Designing an antibody against a DUF1330 domain-containing protein

A tyrosine on a helix, with lysine and arginine close by, marks the site considered here on a DUF1330 domain-containing protein from Bacteroidota. The binder is an antibody Fv. Every structure and outcome below is computed, not measured at the bench.

Target sequence: MDDYIINVGKIEEWQMIKDIPSLDELFQRAKRVLVGGGTVALVREQRDGTSYRFEEFTNLDDFETYKRNVYKYLVE

Starting antibody: VH: QVQLQQPGTDLVKPGASVKLSCKASGYTFTYGYMHWVKQRPGQGLEWIGNILSLVDLVNQNEKFKNKATLTVDKSSSTAYMHLSSLTSEDSAVYYCAIRVDDRYYWGQGTTLTVSS VL: DIVMTQSQKFMSTSVGDRVSVTCKASQNVGNKLAWYQQKPGQSPKALIYSATSRQSGVPDRFTGSGSGTDFTLTISDVQSEDLTEYFCEQSVQLPKTFGGGTKLEIK

Predicted complex (target, then binder):
Amino acid sequence: MDDYIINVGKIEEWQMIKDIPSLDELFQRAKRVLVGGGTVALVREQRDGTSYRFEEFTNLDDFETYKRNVYKYLVE
Amino acid sequence: QVQLQQPGTDLVKPGASVKLSCKASGYTFTYGYMHWVKQRPGQGLEWIGNILSLVDLVNQNEKFKNKATLTVDKSSSTAYMHLSSLTSEDSAVYYCAIRVDDRYYWGQGTTLTVSS
Amino acid sequence: DIVMTQSQKFMSTSVGDRVSVTCKASQNVGNKLAWYQQKPGQSPKALIYSATSRQSGVPDRFTGSGSGTDFTLTISDVQSEDLTEYFCEQSVQLPKTFGGGTKLEIK
């Protein structure tokens, strides 16, 4: 299994509406990829419609830190 | 229906510790941010902190950093607040509270009396 | 920390009157403002969330208004059971902070 791509714009949308079930589902899928030896990549769609990869995770501890920050900045 | 159940009273001696409980029902417990709030007689409400058990996240008011420790037991859907080194300043009503679907729900509160 | 100020600690009113309880935030809280009622010996009961939305089961006589820094809870046709204490709360940032409370009492 190759890379799992996370669009951080979608994460930000789900944070804004407090859609914890969607965030949990996405993070569970990403975790399965990492446990299976794959890579999880963060991409951002720019204003001109292009996407670029700006972060990669290959270990679970670094990804768990990112995940906690997503929930930390999801106010209450 | 969201419900938060707290014991009504607890009486403890200065210097001791206590673990206050809040049993939750009516929502997905691991997705809820459980809040704790202190109210002393004749004084305002103070937010102590919250906990999201989905990812073991605790946010805590710096004021209570060395006083309160927040934990959960997921299997019983119960949140706990451990208060240490109790003094008369800790005598108060302690509430648990939650926001579900933009609505707020409060437990009945536990009245803690710290008395020599 | 955001300071929430309820400048009137006591307000006198009569059954059937209209009364307004005010709350001022020290900085912009948008609409992240809630109103609570608390009767003696009871826990807070949420009345209004998001500044203007009534929580289920709250009578129509309770109305929230305002945004940003200035907020008002209006009680029309005051009933005897409304003669108790009201608090505001901001949830735009942590720590959550509360107003000092306003107690409505019989004139």
């Amino acid at each position: 299994m190759d890379d799992y791509i996370i669009n951080v714009g979608k994460i930000e949308e789900w944070q804004m509406i407090k859609d914890i079930p969607s965030l949990d589902e996405l993070f569970q899928r990403a975790k399965r990829v990492l446990v299976g030896g794959g890579t999880v990549a963060l991409v951002r769609e720019q204003r001109d419609g292009t996407s670029y990869r700006f972060e990669e995770f290959t270990n679970l501890d670094d990804f768990e830190t990112y995940k906690r920050n997503v929930y930390k900045y999801l106010v209450e | 229906q969201v419900q938060l159940q707290q014991p009504g009273t607890d009486l403890v001696k200065p210097g001791a510790s206590v673990k206050l409980s809040c049993k939750a029902s009516g929502y997905t417990f691991t997705y809820g941010y459980m809040h704790w709030v202190k109210q002393r007689p004749g004084q305002g409400l103070e937010w102590i902190g919250n906990i999201l058990s989905l990812v073991d996240l605790v946010n805590q008011n710096e004021k209570f950093k060395n006083k309160a420790t927040l934990t959960v037991d997921k299997s019983s859907s119960t949140a706990y607040m451990h208060l240490s080194s109790l003094t008369s300043e800790d005598s108060a009503v302690y509430y648990c509270a939650i926001r579900v679907d933009d609505r707020y729900y409060w437990g009945q509160g536990t009245t803690l009396t710290v008395s020599s | 920390d955001i300071v929430m100020t309820q400048s009137q600690k006591f307000m006198s009113t009569s059954v059937g009157d209209r009364v307004s309880v005010t709350c001022k935030a020290s900085q912009n809280v948008g609409n992240k403002l809630a109103w609570y009622q608390q009767k003696p010996g009871q826990s807070p009961k949420a009345l209004i969330y998001s500044a203007t939305s009534r929580q289920s089961g709250v009578p129509d006589r309770f109305t929230g208004s305002g945004s940003g820094t200035d907020f008002t809870l209006t009680i029309s046709d005051v009933q005897s059971e409304d003669l108790t204490e009201y608090f505001c709360e901001q949830s735009v940032q942590l720590p959550k902070t509360f107003g000092g409370g306003t107690k409505l009492e019989i004139k």

Numbering runs sequentially along each chain. Antibody residues are marked HC (heavy chain) or LC (light chain), and unmarked residues are the target's. At the start, HC Leu52, Leu54, Val55 and Leu57, all in CDR-H2, gather around that tyrosine, Tyr71. In CDR-H1, HC Tyr31 hydrogen-bonds to Asp24 and HC Tyr33 to the Tyr71 backbone. Each design is made from and compared with the parent sequence, the best so far.

What does HC Tyr33→Trp + HC Leu52→Lys + HC Arg99→Lys do?

Result: The design ranks higher and becomes the parent sequence. HC Lys52 still lies against Tyr71 and adds a salt bridge to Asp24, as lysine's long, charge-tipped chain allows. In CDR-H3, HC Lys99 pairs with Glu76, whereas the arginine sat near the like-charged Lys18. HC Trp33 rests on Tyr71 and Val75, replacing the tyrosine's hydrogen bond and packing on Ile20, Leu74 and Glu76. The pose shifts, and HC Tyr31 leaves Pro21 and Asp24. Better charge matching may explain the gain, but no substitution is isolated.

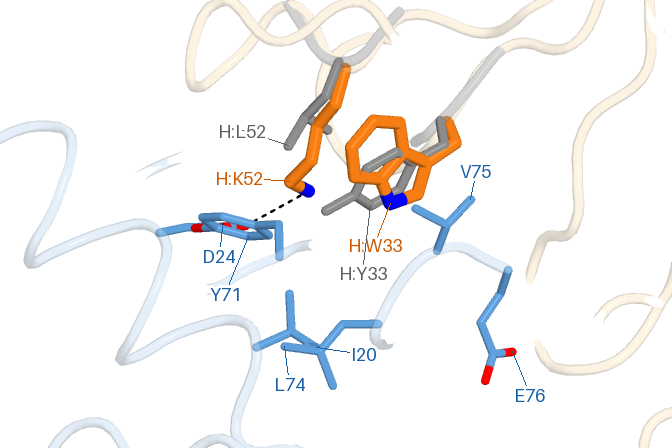
HC Tyr33→Trp and HC Leu52→Lys (old gray, new orange) with target Asp24, Tyr71 and Val75 (blue), the old binder laid onto the new pose. In every panel, a dashed line is a polar contact in that particular model; a bond that most other predictions lack is treated as absent in the text.

How does HC Leu54→Gln + HC Asp56→Trp + HC Leu57→Glu fare?

Result: It ranks far lower, and the antibody cannot be placed reliably. In the parent sequence, HC Leu54 contacts Asp24 and Gln28, HC Asp56 forms a salt bridge with Lys31, and HC Leu57 nestles against Lys67, Arg68 and Tyr71. Losing nonpolar packing and a charge pair together is probably too much.

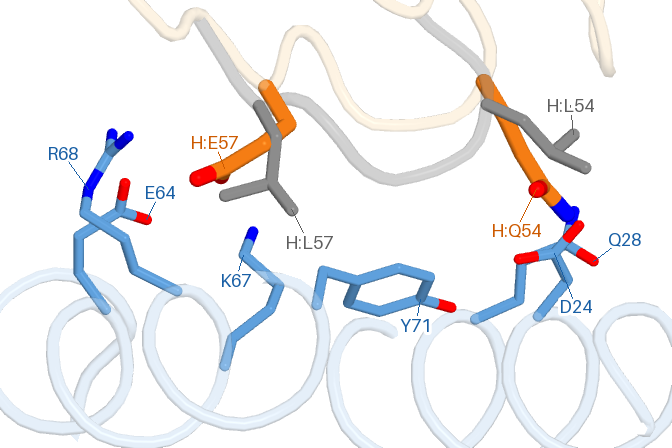
HC Leu57→Glu and HC Leu54→Gln laid onto the parent pose, near Asp24, Gln28, Arg68 and Tyr71.

What follows from HC Trp33→Thr + HC Lys52→Ala + HC Leu57→Phe?

Result: The predicted effect is strongly negative, with no dependable binding mode. All three original side chains touch Tyr71. Threonine and alanine would cover less of its ring, and alanine cannot pair with Asp24.

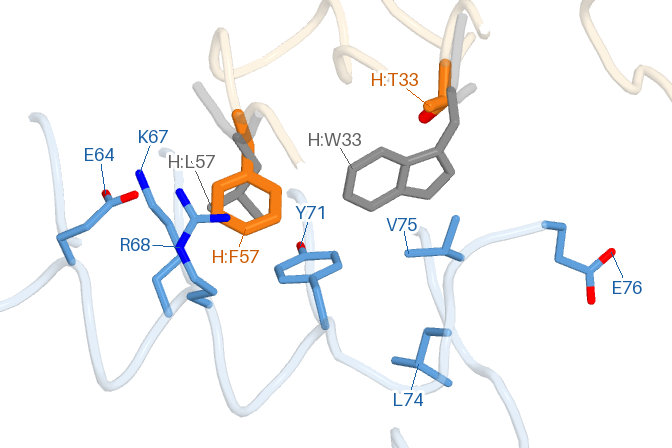
HC Leu57→Phe and HC Trp33→Thr laid onto the parent pose, near Arg68, Tyr71 and Val75.

Where does HC Lys52→His + HC Asn59→Glu + LC Lys96→Glu rank?

Result: It comes out far behind in the prediction, its placement uncertain. Histidine, shorter and mostly neutral, is unlikely to keep the Asp24 salt bridge. HC Asn59 hydrogen-bonds to Arg68 in the parent sequence, and LC Lys96 in CDR-L3 grazes Glu76, which a glutamate might repel.

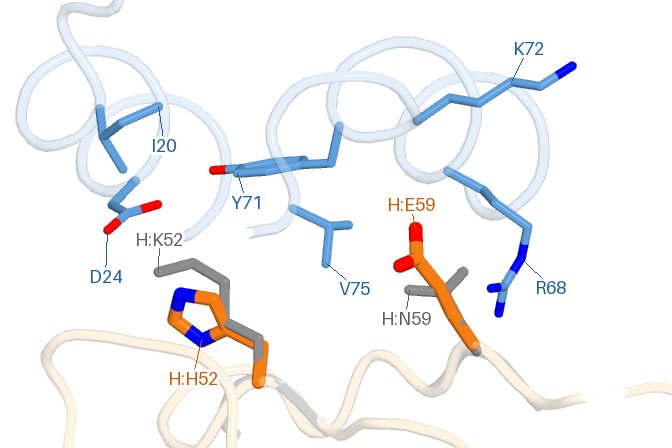
HC Lys52→His and HC Asn59→Glu laid onto the parent pose, near Asp24, Arg68 and Tyr71.

What about HC Trp33→Arg + HC Asp56→His + HC Leu57→Gln?

Result: This combination is expected to reduce affinity sharply, and no convincing complex emerges. It swaps hydrophobic neighbours of Tyr71 for polar ones and removes the acid facing Lys31; either loss could contribute.

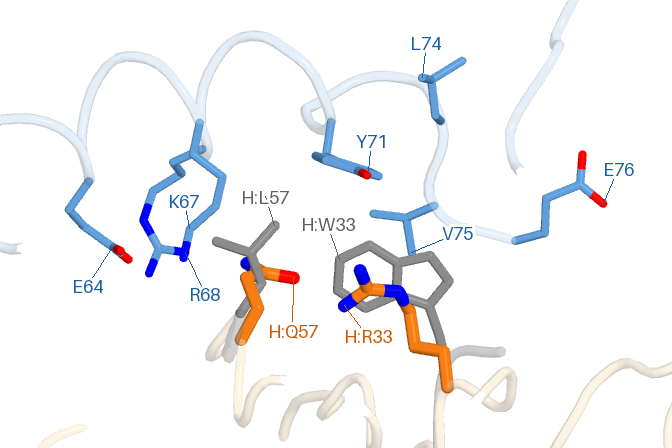
HC Leu57→Gln and HC Trp33→Arg laid onto the parent pose, near Lys67, Tyr71 and Val75.

How does HC Lys52→Ile + HC Val55→Phe compare?

Result: The modelled interface deteriorates severely, leaving the pose unresolved. Isoleucine offers Asp24 no charge. HC Val55 sits against Asp24 and Tyr71 with a backbone hydrogen bond to Lys67, an arrangement that a phenyl ring may crowd.

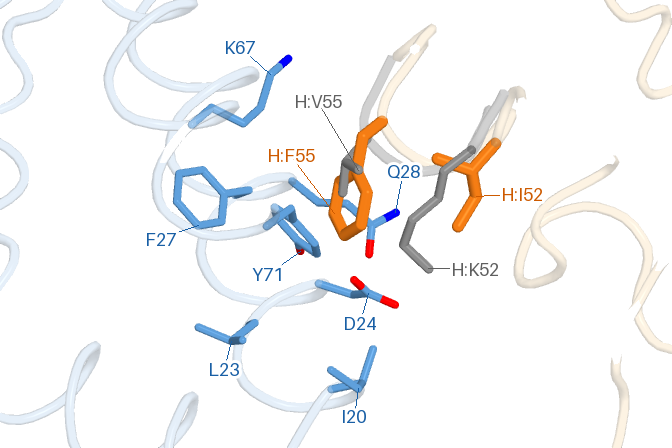
HC Val55→Phe and HC Lys52→Ile laid onto the parent pose, near Asp24, Phe27 and Tyr71.

What happens with HC Lys52→Ile + HC Tyr104→Lys?

Result: The design ranks far lower and cannot be docked with confidence. HC Tyr104 in CDR-H3 only brushes Glu76, so suspicion falls on the lost salt bridge from HC Lys52 to Asp24, although that substitution is not tested alone.

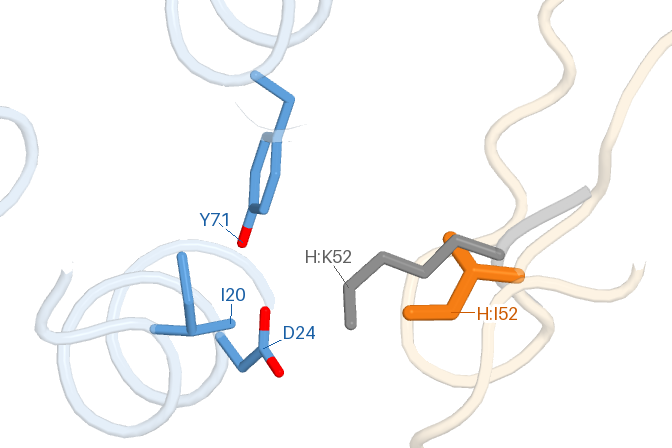
HC Lys52→Ile laid onto the parent pose, near Ile20, Asp24 and Tyr71.

What is the effect of HC Tyr31→Gln + HC Asn59→Leu?

Result: The modelled interface improves, and both substitutions enter the parent sequence. HC Leu59 in CDR-H2 trades a hydrogen bond to Arg68 for packing against it, plausible because arginine has a hydrocarbon stem. Nearby, HC Val55 gains contact with Phe27, while HC Asp56 settles against Lys31 and makes a backbone hydrogen bond to Lys67. Neither residue at HC 31 touches the target consistently, so its share is unclear.

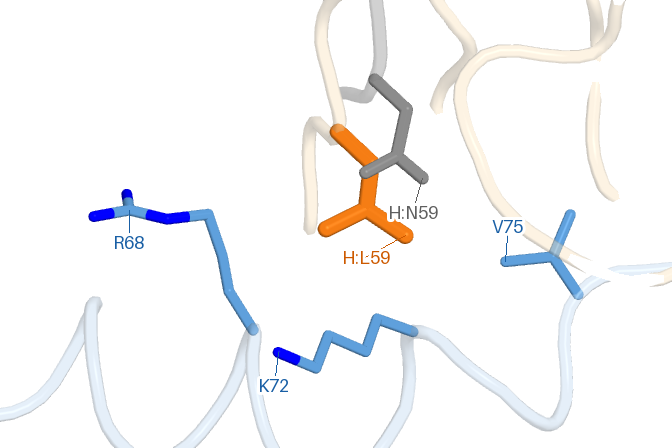
HC Asn59→Leu beside Arg68, Lys72 and Val75.

How does HC Leu54→Val + HC Asp102→Asn + HC Tyr104→Met fare?

Result: It comes out ahead in the prediction, and all three substitutions are carried forward. The smaller HC Val54 meets Asp24 and Gln28 as leucine did. The two CDR-H3 positions have no lasting target contact before or after. The contacts do not explain this gain.

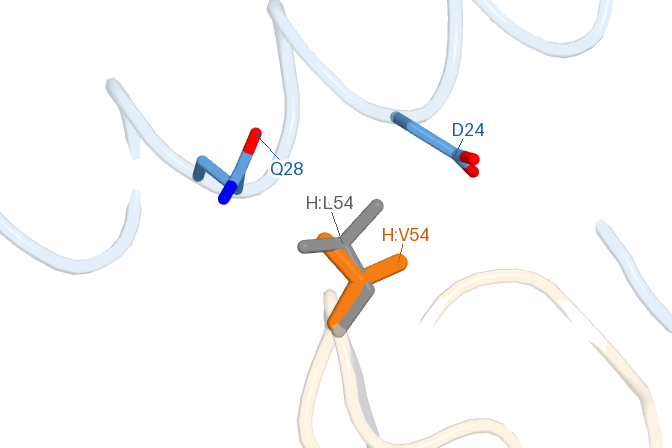
HC Leu54→Val beside Asp24 and Gln28.

What does HC His35→Asn + HC Leu59→Ile + LC Leu94→Phe do?

Result: The predicted effect is large and negative. HC Asn35 in CDR-H1 loses histidine's hydrogen bond to the Glu76 backbone, and HC Ile59 only skims Arg68 and Tyr71. In CDR-L3, LC Phe94 keeps Val75 and adds Lys72, but HC Trp33 loses Val75, and HC Lys74 approaches the like-charged Lys31. The added packing apparently cannot offset these costs.

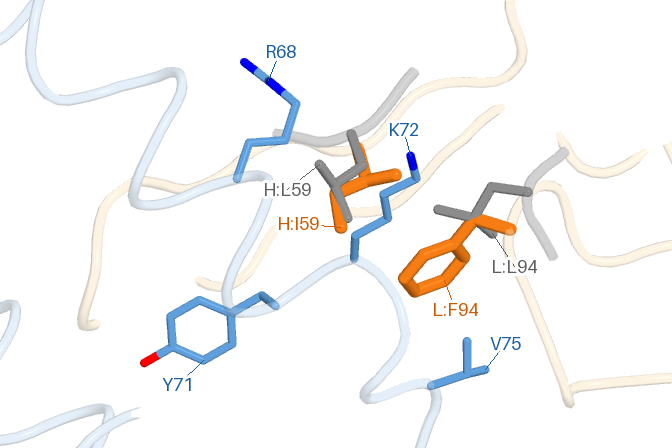
LC Leu94→Phe and HC Leu59→Ile beside Arg68, Tyr71, Lys72 and Val75.

Where does HC Val55→Thr + HC Val58→Phe rank?

Result: It ranks far lower, without a trustworthy pose. Threonine has valine's shape but would bring a hydroxyl toward the rings of Phe27 and Tyr71. HC Val58 hardly reaches Arg68, though extra bulk there might disturb CDR-H2.

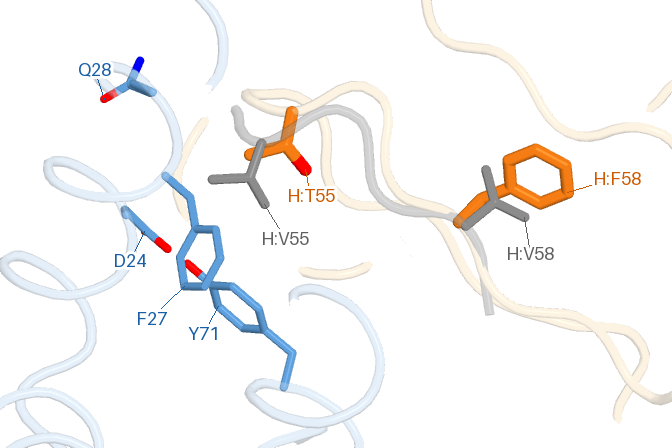
HC Val55→Thr and HC Val58→Phe laid onto the parent pose, near Asp24, Phe27 and Tyr71.

What follows from HC Val54→His + HC Asp56→Gln + HC Val58→Gln?

Result: These substitutions are expected to reduce affinity greatly, and the binding geometry is uncertain. Neutral glutamine cannot keep the salt bridge from HC 56 to Lys31, and histidine may fit poorly where valine meets Asp24 and Gln28. HC 58 has little direct contact to lose.

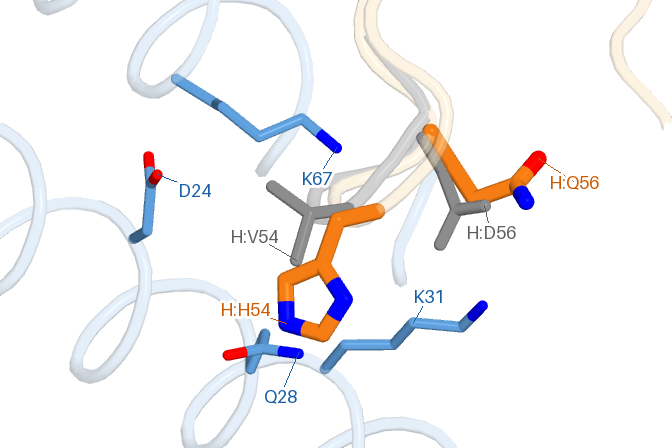
HC Val54→His and HC Asp56→Gln laid onto the parent pose, near Asp24, Gln28 and Lys31.

How does HC Trp33→Val + HC Asn50→Ala + HC Lys52→Arg compare?

Result: It comes out behind in the prediction. HC Arg52 keeps the Asp24 salt bridge but loses Tyr71. Where tryptophan covered Tyr71, Val75 and Glu76, HC Val33 merely grazes Val75, as does either residue at HC 50. HC Leu59 gains Val75 and LC Lys32 pairs with Glu76, but packing is lost between HC Asp56 and Lys31 and between LC Leu94 and Val75. Charge pairing seems unable to replace close packing.

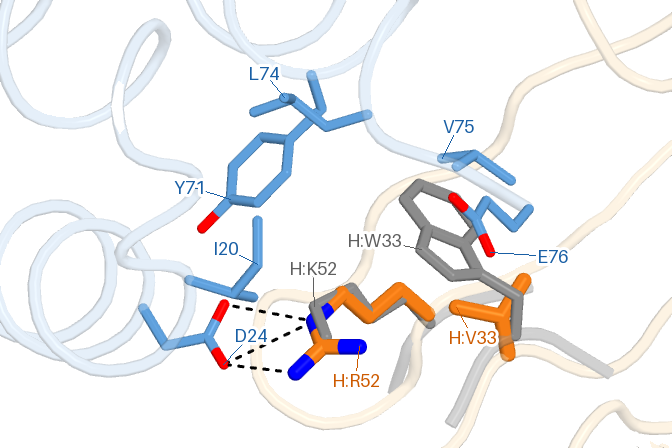
HC Lys52→Arg and HC Trp33→Val beside Asp24, Tyr71, Val75 and Glu76.

What happens with HC Asn50→Arg + HC Asp56→Tyr + HC Leu57→Ile?

Result: The modelled interface deteriorates steeply, with no well-defined complex. Lys31 loses its acidic partner, and isoleucine's different branching may fit less well against Lys67, Arg68 and Tyr71. Arginine also adds bulk and charge where HC Asn50 scarcely reaches Val75.

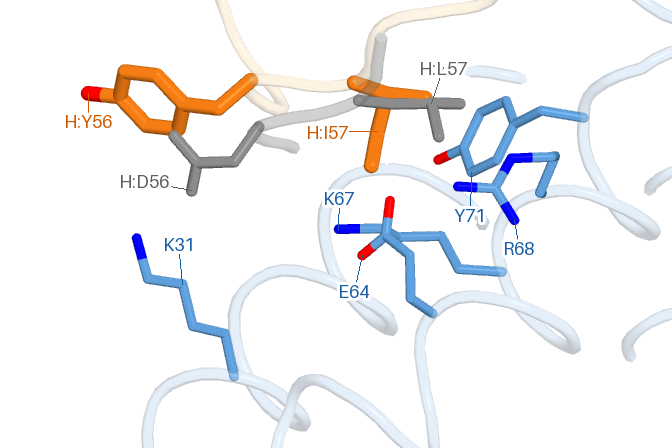
HC Asp56→Tyr and HC Leu57→Ile laid onto the parent pose, near Lys31, Lys67, Arg68 and Tyr71.

What is the effect of HC Gln31→Gly + HC Leu59→Lys + LC Leu94→Tyr?

Result: The design ranks far lower, and its orientation is in doubt. HC Lys59 would set a positive charge beside Arg68, and LC Tyr94 a larger, more polar group where leucine meets Val75. HC Gln31 has no stable contact to lose, though glycine could loosen its loop.

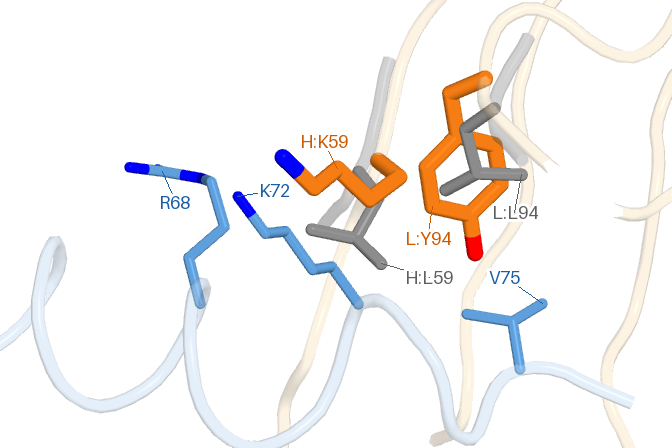
LC Leu94→Tyr and HC Leu59→Lys laid onto the parent pose, near Arg68, Lys72 and Val75.

The best design overall carries HC Tyr31→Gln + HC Tyr33→Trp + HC Leu52→Lys + HC Leu54→Val + HC Asn59→Leu + HC Arg99→Lys + HC Asp102→Asn + HC Tyr104→Met. It ranks far higher than the start, and its interface is predicted with confidence.

Final antibody: VH: QVQLQQPGTDLVKPGASVKLSCKASGYTFTQGWMHWVKQRPGQGLEWIGNIKSVVDLVLQNEKFKNKATLTVDKSSSTAYMHLSSLTSEDSAVYYCAIKVDNRMYWGQGTTLTVSS VL: DIVMTQSQKFMSTSVGDRVSVTCKASQNVGNKLAWYQQKPGQSPKALIYSATSRQSGVPDRFTGSGSGTDFTLTISDVQSEDLTEYFCEQSVQLPKTFGGGTKLEIK

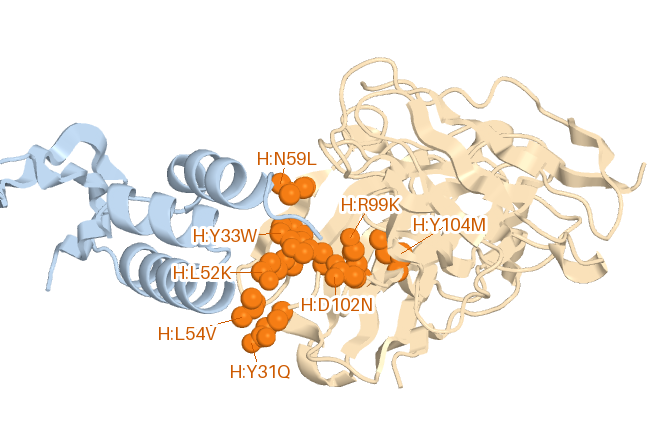
The whole final complex, target pale blue and antibody pale orange, with side chains that differ from the start as orange spheres.

The predictions favor a binder that surrounds Tyr71 with nonpolar surface, using a large aromatic at HC 33, valine at HC 55 and leucine at HC 57. Aliphatic side chains extend the packing: HC Val54 against Asp24 and Gln28, HC Leu59 against Arg68, and LC Leu94 against Val75. The favored charge pairs are HC Lys52 with Asp24, HC Asp56 with Lys31 and HC Lys99 with Glu76, whose backbone also hydrogen-bonds to HC His35.

Because the substitutions come in groups, these preferences are inferences. With that caution, the predictions argue against shrinking HC 33, removing the charge at HC 52 or HC 56, making HC 55 or HC 57 polar or bulkier, and placing a charge at HC 59 or an aromatic ring at LC 94.